Engineer: The target is a bacterial SnoaL-like domain-containing protein. Its site consists mainly of two helical stretches and neighbouring loops, and the binder is a 67-residue minibinder.

Target sequence: MQVPVPGYPSNTGVMMSNPTSAADLLKRSLDTFLAKDMRGWADLCAEDVVAEFPFAPEGSPSRFEGREALYEYLRGYPDLIDVKEIPTLKIYPTDDENTAIAEWSVTGSVLTNGNPYNMRYATFVTFRDGQIINYREYWNPQVFLNALSGQSF

Starting binder: SKEREELRAQYKELVEIYQEMLRTGAKDAAGVRRRLEDVARRDKAGIKELKMVVALLLQALDRIAAQ

Predicted structure:
Amino acid sequence: MQVPVPGYPSNTGVMMSNPTSAADLLKRSLDTFLAKDMRGWADLCAEDVVAEFPFAPEGSPSRFEGREALYEYLRGYPDLIDVKEIPTLKIYPTDDENTAIAEWSVTGSVLTNGNPYNMRYATFVTFRDGQIINYREYWNPQVFLNALSGQSF
Amino acid sequence: SKEREELRAQYKELVEIYQEMLRTGAKDAAGVRRRLEDVARRDKAGIKELKMVVALLLQALDRIAAQ
């Protein structure tokens, strides 16, 4: 069954064999992220996935090759940030049926000091054979740094 | 788990260092750098996000110290 995507009506048919769309995989990845299940998130990726974070701070890698390298990058996140909600999500299909784009956000808190955490993302995902093969995500490191400091807007 | 408890303690230490750095204007930048690097050095599990946080804080330190 195809999962409805905002702005795109779902089909009413029940199908066990229908392929999972890029939008469906993207939404599934956000569900595992919200559940703090980083292993489950990584397992949505192909073994040879490439992930990119172009706004990563200087001195930190902005590219990870391989599901396990990506998992090692992400597995510590829930121990710093307690994401409680994804209040906004807008998924855009593209001319490539295997690629989708999301604008989305999280709200939560920094575990160490209880400070509010609010981050917005733009994420590009490409899938092949029901798995994520490319994942490119933009987020603002200054917002992250401000949350750690306790300096809010 | 014990690994997760250690990671949370390391994040707490990094946040405390950063808050102190802001409060003091990083008067002892070399000392702050050593503390940040010590946290990264003690990361037995090799958590890459922790190292990203250290890199971010080292970047902030350099900007504050240059003022």
């Amino acid at each position: 069954m195809q999962v409805p995507v905002p702005g795109y009506p779902s089909n009413t048919g029940v199908m066990m064999s229908n392929p999972t769309s890029a939008a469906d995989l993207l939404k599934r990845s956000l569900d595992t992220f919200l559940a703090k299940d980083m292993r489950g998130w990584a397992d949505l990726c192909a073994e040879d996935v490439v992930a990119e974070f172009p706004f990563a701070p200087e001195g930190s890698p902005s590219r990870f090759e391989g599901r396990e390298a990506l998992y090692e990058y992400l597995r510590g996140y829930p121990d710093l940030i307690d994401v409680k909600e994804i209040p906004t999500l807008k998924i855009y299909p593209t001319d490539d049926e295997n690629t989708a784009i999301a604008e989305w956000s999280v709200t939560g808190s920094v575990l160490t000091n209880g400070n509010p955490y609010n981050m917005r993302y733009a994420t590009f995902v490409t899938f092949r054979d029901g798995q994520i093969i490319n994942y490119r995500e933009y987020w603002n490191p200054q917002v992250f740094l401000n949350a750690l400091s306790g300096q809010s807007f | 788990s014990k690994e997760r408890e250690e990671l949370r303690a390391q994040y707490k230490e990094l946040v405390e260092i950063y808050q102190e750095m802001l409060r003091t204007g990083a008067k002892d930048a070399a000392g702050v750098r050593r503390r940040l690097e010590d946290v990264a050095r003690r990361d037995k599990a090799g958590i890459k996000e922790l190292k990203m946080v250290v890199a971010l804080l080292l970047q902030a330190l350099d900007r504050i110290a240059a003022q």

Analyst: Every structure and binding outcome here comes from computational prediction, not measurement. Changes are always in the binder, and each variant is built on and compared with the best design so far, the reference.

Engineer: Take I47→F + K48→P + I64→L. Loop residue I47 rests on target R75; in helix 3, K48 meets target Y73 and I64 has no steady partner. Would this variant bind more weakly or more strongly?

Analyst: More strongly, the prediction says, so it becomes the reference. F47 keeps target R75, P48 touches target E72 and Y73, and L64 stays uninvolved. Proline may suit the start of helix 3, but no change is isolated.

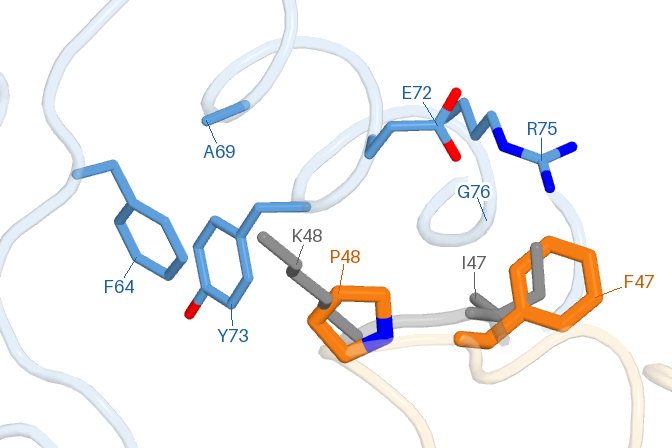
K48→P + I47→F near target E72, Y73 and R75, with old side chains gray, new ones orange and target residues blue. Each close-up shows one of several predicted models, with close polar atoms joined by dashes; some don't hold up in repeat predictions, and the text doesn't count them.

Engineer: In helix 1, V15 grazes target T112, N113 and L148, and Q19 brushes the area around target L148. In helix 3, E49 hydrogen-bonds to the backbone of target Y77. Could V15→I + Q19→N + E49→R weaken the interaction?

Analyst: Unlikely; it is predicted to strengthen it greatly, and all three carry forward. I15 settles against target T112 and L148, N19 remains peripheral, and R49 lies against target Y73 and Y77, hydrogen-bonding to the former. Binder Y11 gains a backbone partner in target G76. Fuller packing and removing an acid near target D79 may both help.

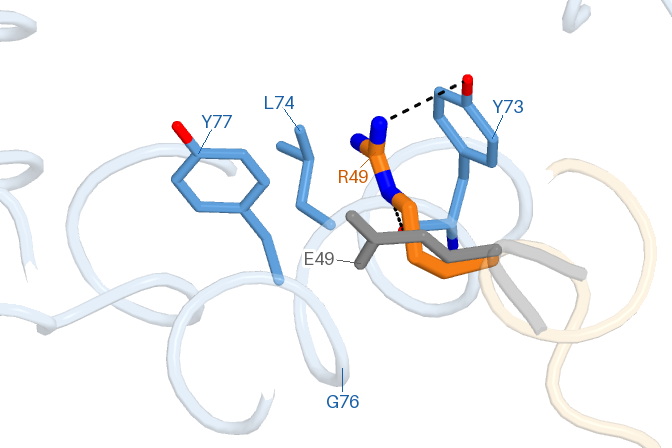
E49→R beside target Y73, G76 and Y77.

Engineer: R8 in helix 1 forms a salt bridge with target D79. Does R8→T improve on the reference?

Analyst: No, predicted binding declines. Threonine hardly reaches target D79, so the lost charge pairing is the likely cost.

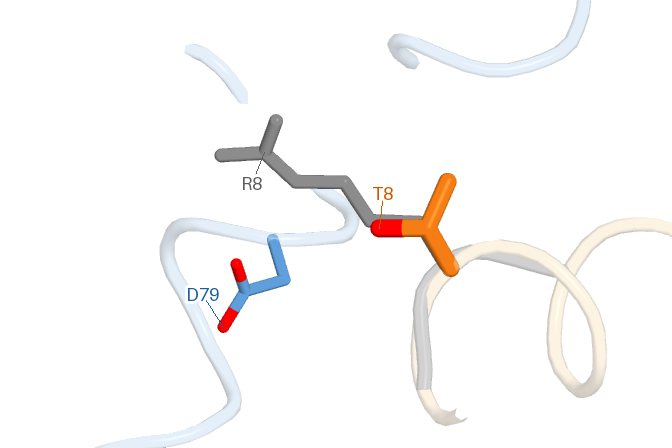
R8→T beside target D79.

Engineer: N19 skims target L148 and S149. In helix 3, M52 sits against target P57, S60 and W139, and L57 grazes target L145 and L148. What happens with N19→H + M52→N + L57→Q?

Analyst: Predicted binding gets much weaker. No reliable bound arrangement emerges, so new contacts are unknown. Making two hydrophobic side chains polar, especially the well-packed methionine, is a plausible cause.

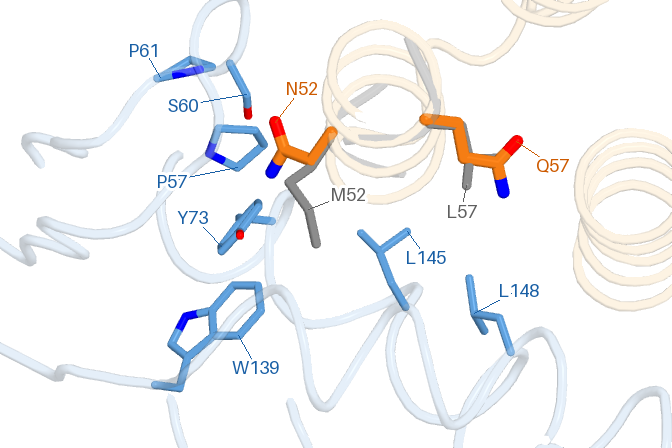
M52→N + L57→Q overlaid on the reference pose, near target P57, W139, L145 and L148.

Engineer: I15 nestles against target T112 and L148. Is I15→Y expected to keep, gain or lose binding?

Analyst: It is expected to lose a great deal. Tyrosine keeps both partners and adds target N113, but binder K12 leaves target T112, and binder R4 and Y11 lose hydrogen bonds. The ring is probably too bulky, displacing helix 1.

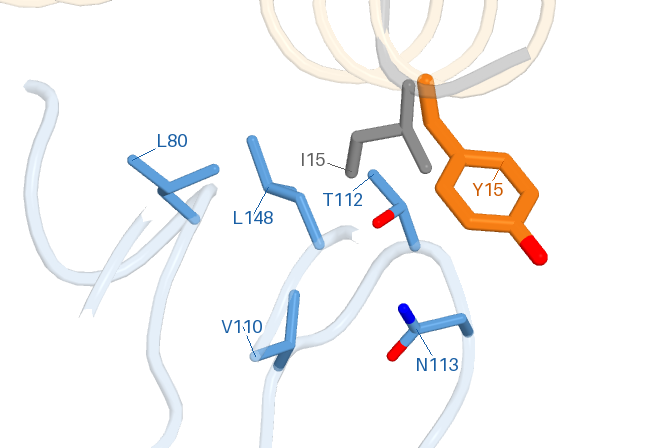
I15→Y among target T112, N113 and L148.

Engineer: In helix 1, R4 pairs with target D79 and the backbone of target R75, while Y18 covers target L145, L148 and S149. F47 touches target R75 and G76. Would R4→W + Y18→V + F47→W bind more weakly or more strongly?

Analyst: Much more weakly, by prediction. W4 touches target D79 without a salt bridge, V18 meets target F153 instead of the tyrosine's partners, and W47 keeps only target R75. Lost charge pairing and lost coverage could both contribute.

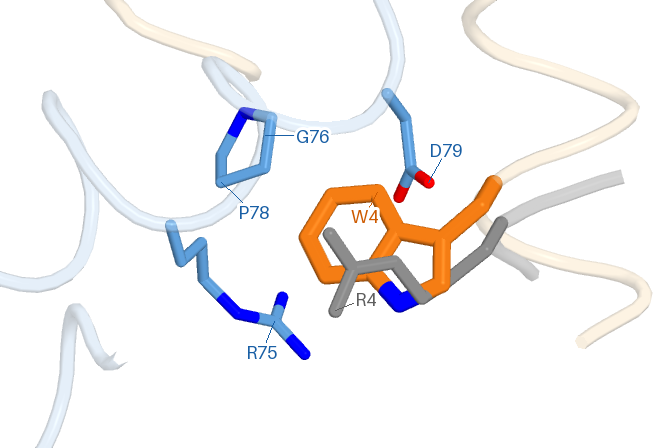
R4→W near target R75 and D79.

Engineer: A55 in helix 3 lies against target P57 and G59. Could A55→F weaken the interaction?

Analyst: Yes, the predicted weakening is large. F55 contacts target G59 and S60, while binder Y11 and R49 lose hydrogen bonds to the target backbone. This target loop seems to leave too little room for a ring.

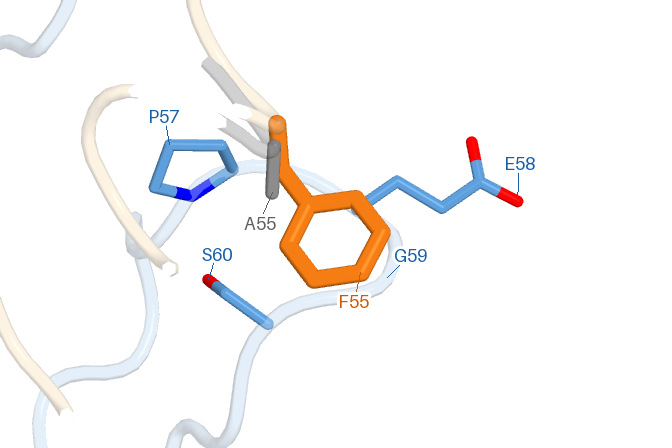
A55→F beside target P57, E58, G59 and S60.

Engineer: R4 pairs with target D79, Y18 covers the patch around target L148, and V53 in helix 3 meets target F144. Does R4→I + Y18→E + V53→W improve binding?

Analyst: No, computed binding falls sharply. The binder adopts a different pose, with I4 on target T94, T99 and F124, E18 pairing with target R120, and W53 against target Y121. These new contacts probably reflect a poor fit at the original site.

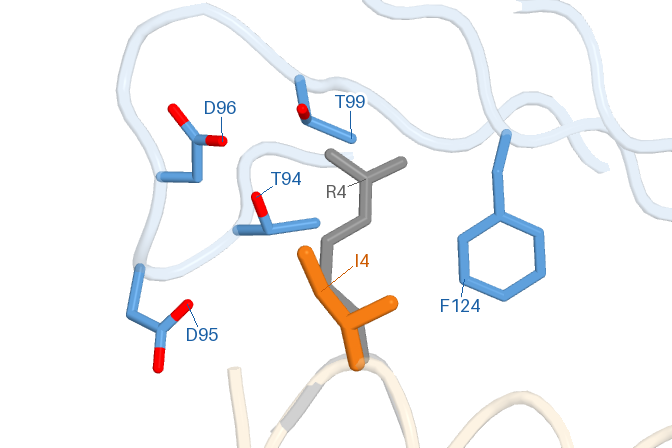
R4→I near target T94, T99 and F124, with the reference binder overlaid on the variant's pose.

Engineer: In helix 1, Y11 rests on target D79 and L80 and hydrogen-bonds to target G76, while L22 brushes target S149. V53 meets target F144. What happens with Y11→E + L22→F + V53→A?

Analyst: Modelled binding gets far weaker, with no dependable placement. Glutamate may be repelled by target D79, and alanine may leave target F144 poorly covered, but their effects cannot be separated.

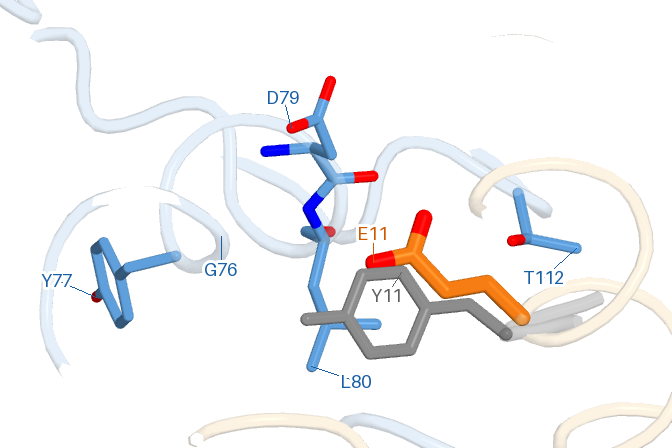
Y11→E overlaid on the reference pose, near target G76, D79 and L80.

Engineer: Y11→F removes just the hydroxyl that bonds to target G76. Should it keep, gain or lose binding?

Analyst: It is predicted to keep it, and the reference stays. F11 still rests on target D79 and L80, suggesting that ring packing matters more than the hydrogen bond. Losing that bond alone therefore probably doesn't explain the earlier declines.

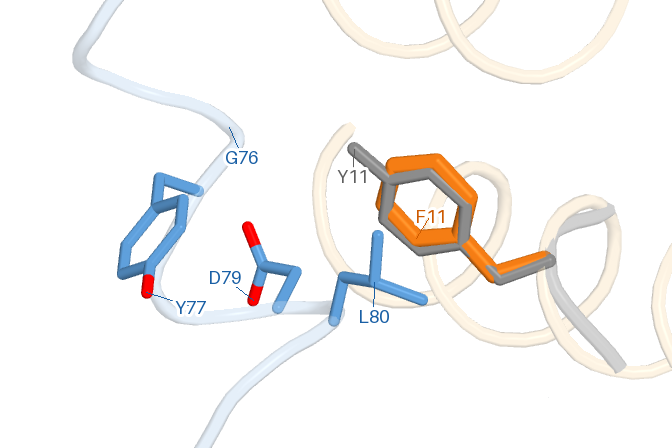
Y11→F beside target G76, D79 and L80.

Engineer: K12 in helix 1 touches target T112, I15 touches target T112 and L148, and R63 in helix 3 skims target Q142. Would K12→I + I15→L + R63→K bind more weakly or more strongly?

Analyst: Far more weakly in the prediction, which cannot place the binder with confidence. Packing around target T112 may be sensitive to shape, though there are no contacts to confirm that.

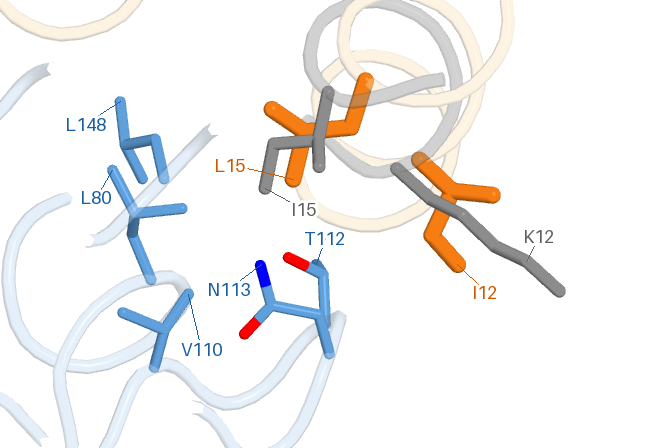
I15→L + K12→I near target L80, T112 and L148.

Engineer: N19 only brushes target L148 and S149. Could N19→K weaken the interaction?

Analyst: Unlikely; predicted binding stays similar, and the reference keeps N19. Lysine leans on target S149, apparently at a tolerant edge of the interface.

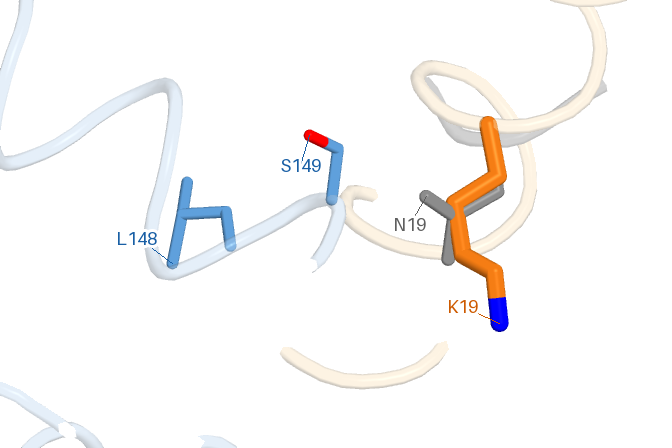
N19→K beside target L148 and S149.

Engineer: E3 in helix 1 forms a salt bridge with target R75. Y18 covers target L145, L148 and S149, with N19 at the edge. Does E3→Q + Y18→H + N19→Q improve binding?

Analyst: No, predicted binding drops steeply. Q3 scarcely reaches target R75, H18 loses target L148, and Q19 makes only glancing contact. The missing salt bridge and smaller ring are both plausible causes.

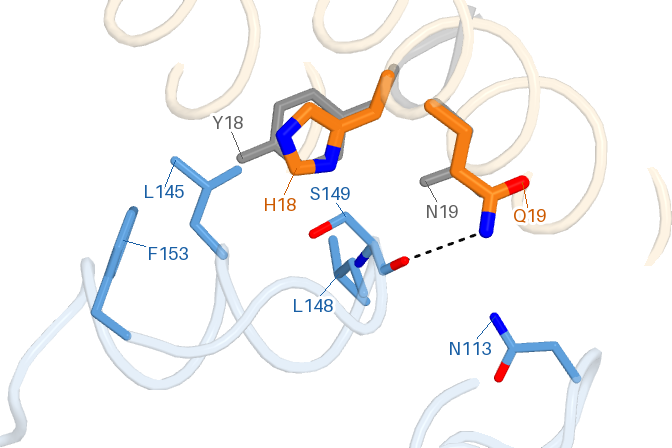
Y18→H + N19→Q near target L145, L148 and S149.

Engineer: R49 lies against target Y73 and Y77 and hydrogen-bonds to the former. What happens with R49→F?

Analyst: Predicted binding improves, making this the reference. F49 gives up the hydrogen bonds but contacts target Y73, G76, Y77 and F144. This largely aromatic pocket seems to suit a nonpolar ring better than a charged group.

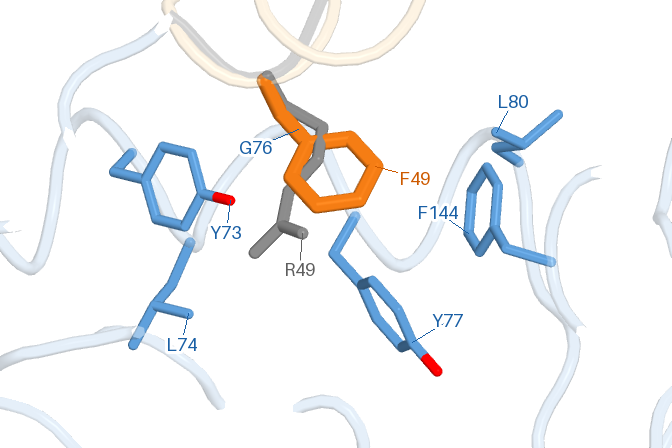
R49→F among target Y73, G76, Y77 and F144.

Engineer: F49 occupies that pocket, N19 skims target L148 and S149, and L56 in helix 3 touches target P57, F144 and L145. Is N19→S + F49→D + L56→I expected to keep, gain or lose binding?

Analyst: A large loss is expected. D49 hydrogen-bonds to the backbone of target G76 but abandons the aromatic partners. S19 has no steady contact, and I56 keeps the leucine's partners. That points to the acid, without isolating it.

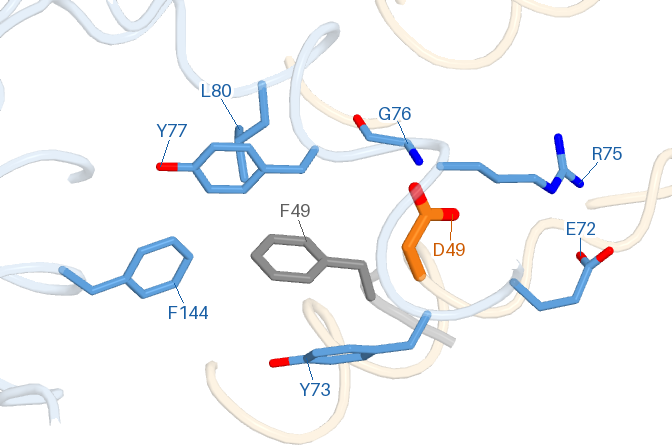
F49→D among target Y73, G76, Y77 and F144.

Engineer: Y18 covers the patch around target L148, F47 rests on target R75 and G76, and F49 fills the aromatic pocket. Would Y18→R + F47→N + F49→I bind more weakly or more strongly?

Analyst: Much more weakly, as modelled, and no trustworthy pose appears. Removing three rings together probably strips away too much packing.

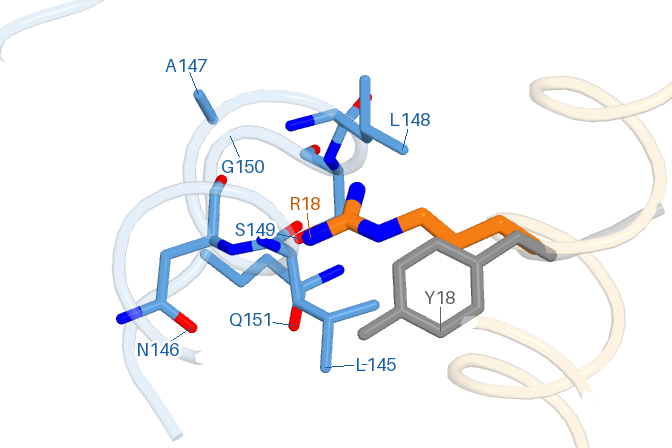
Y18→R overlaid on the reference pose, near target L145, L148 and S149.

Engineer: Which design is best overall?

Analyst: The one carrying V15→I + Q19→N + I47→F + K48→P + E49→F + I64→L. Its interface is confidently modelled, and its predicted binding is far better than the starting binder's.

Final binder: SKEREELRAQYKELIEIYNEMLRTGAKDAAGVRRRLEDVARRDKAGFPFLKMVVALLLQALDRLAAQ

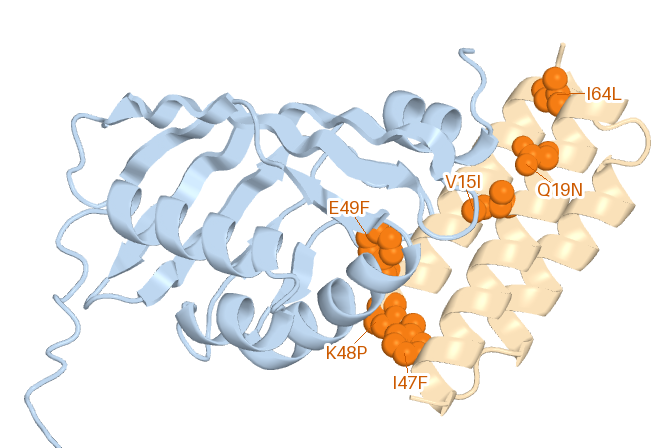
The final complex, with the target pale blue, the binder pale orange and side chains that differ from the start as orange spheres.

Engineer: What does this target want from a binder?

Analyst: The predictions favor a hydrophobic centre with charge pairs at one end. On binder helix 3, that means phenylalanine at 49 for the aromatic pocket, nonpolar M52, V53 and L56 against target P57, W139 and F144, and a small residue at 55. Binder F47 and P48 fit alongside, though their support comes only from combined changes.

On helix 1, they favor tyrosine or phenylalanine at 11, a compact hydrophobic residue such as isoleucine at 15, and tyrosine at 18. Binder R4 and R8 pair with target D79, and binder E3 with target R75; among those charges, only R8 is changed alone, and Y18 never is. Position 19 appears tolerant.

They disfavor bulky rings at 15 and 55 and loss of the salt bridge at 8. Less directly, they argue against acids at 11 or 49 and against smaller or charged replacements for the side chains that cover the target's hydrophobic patches.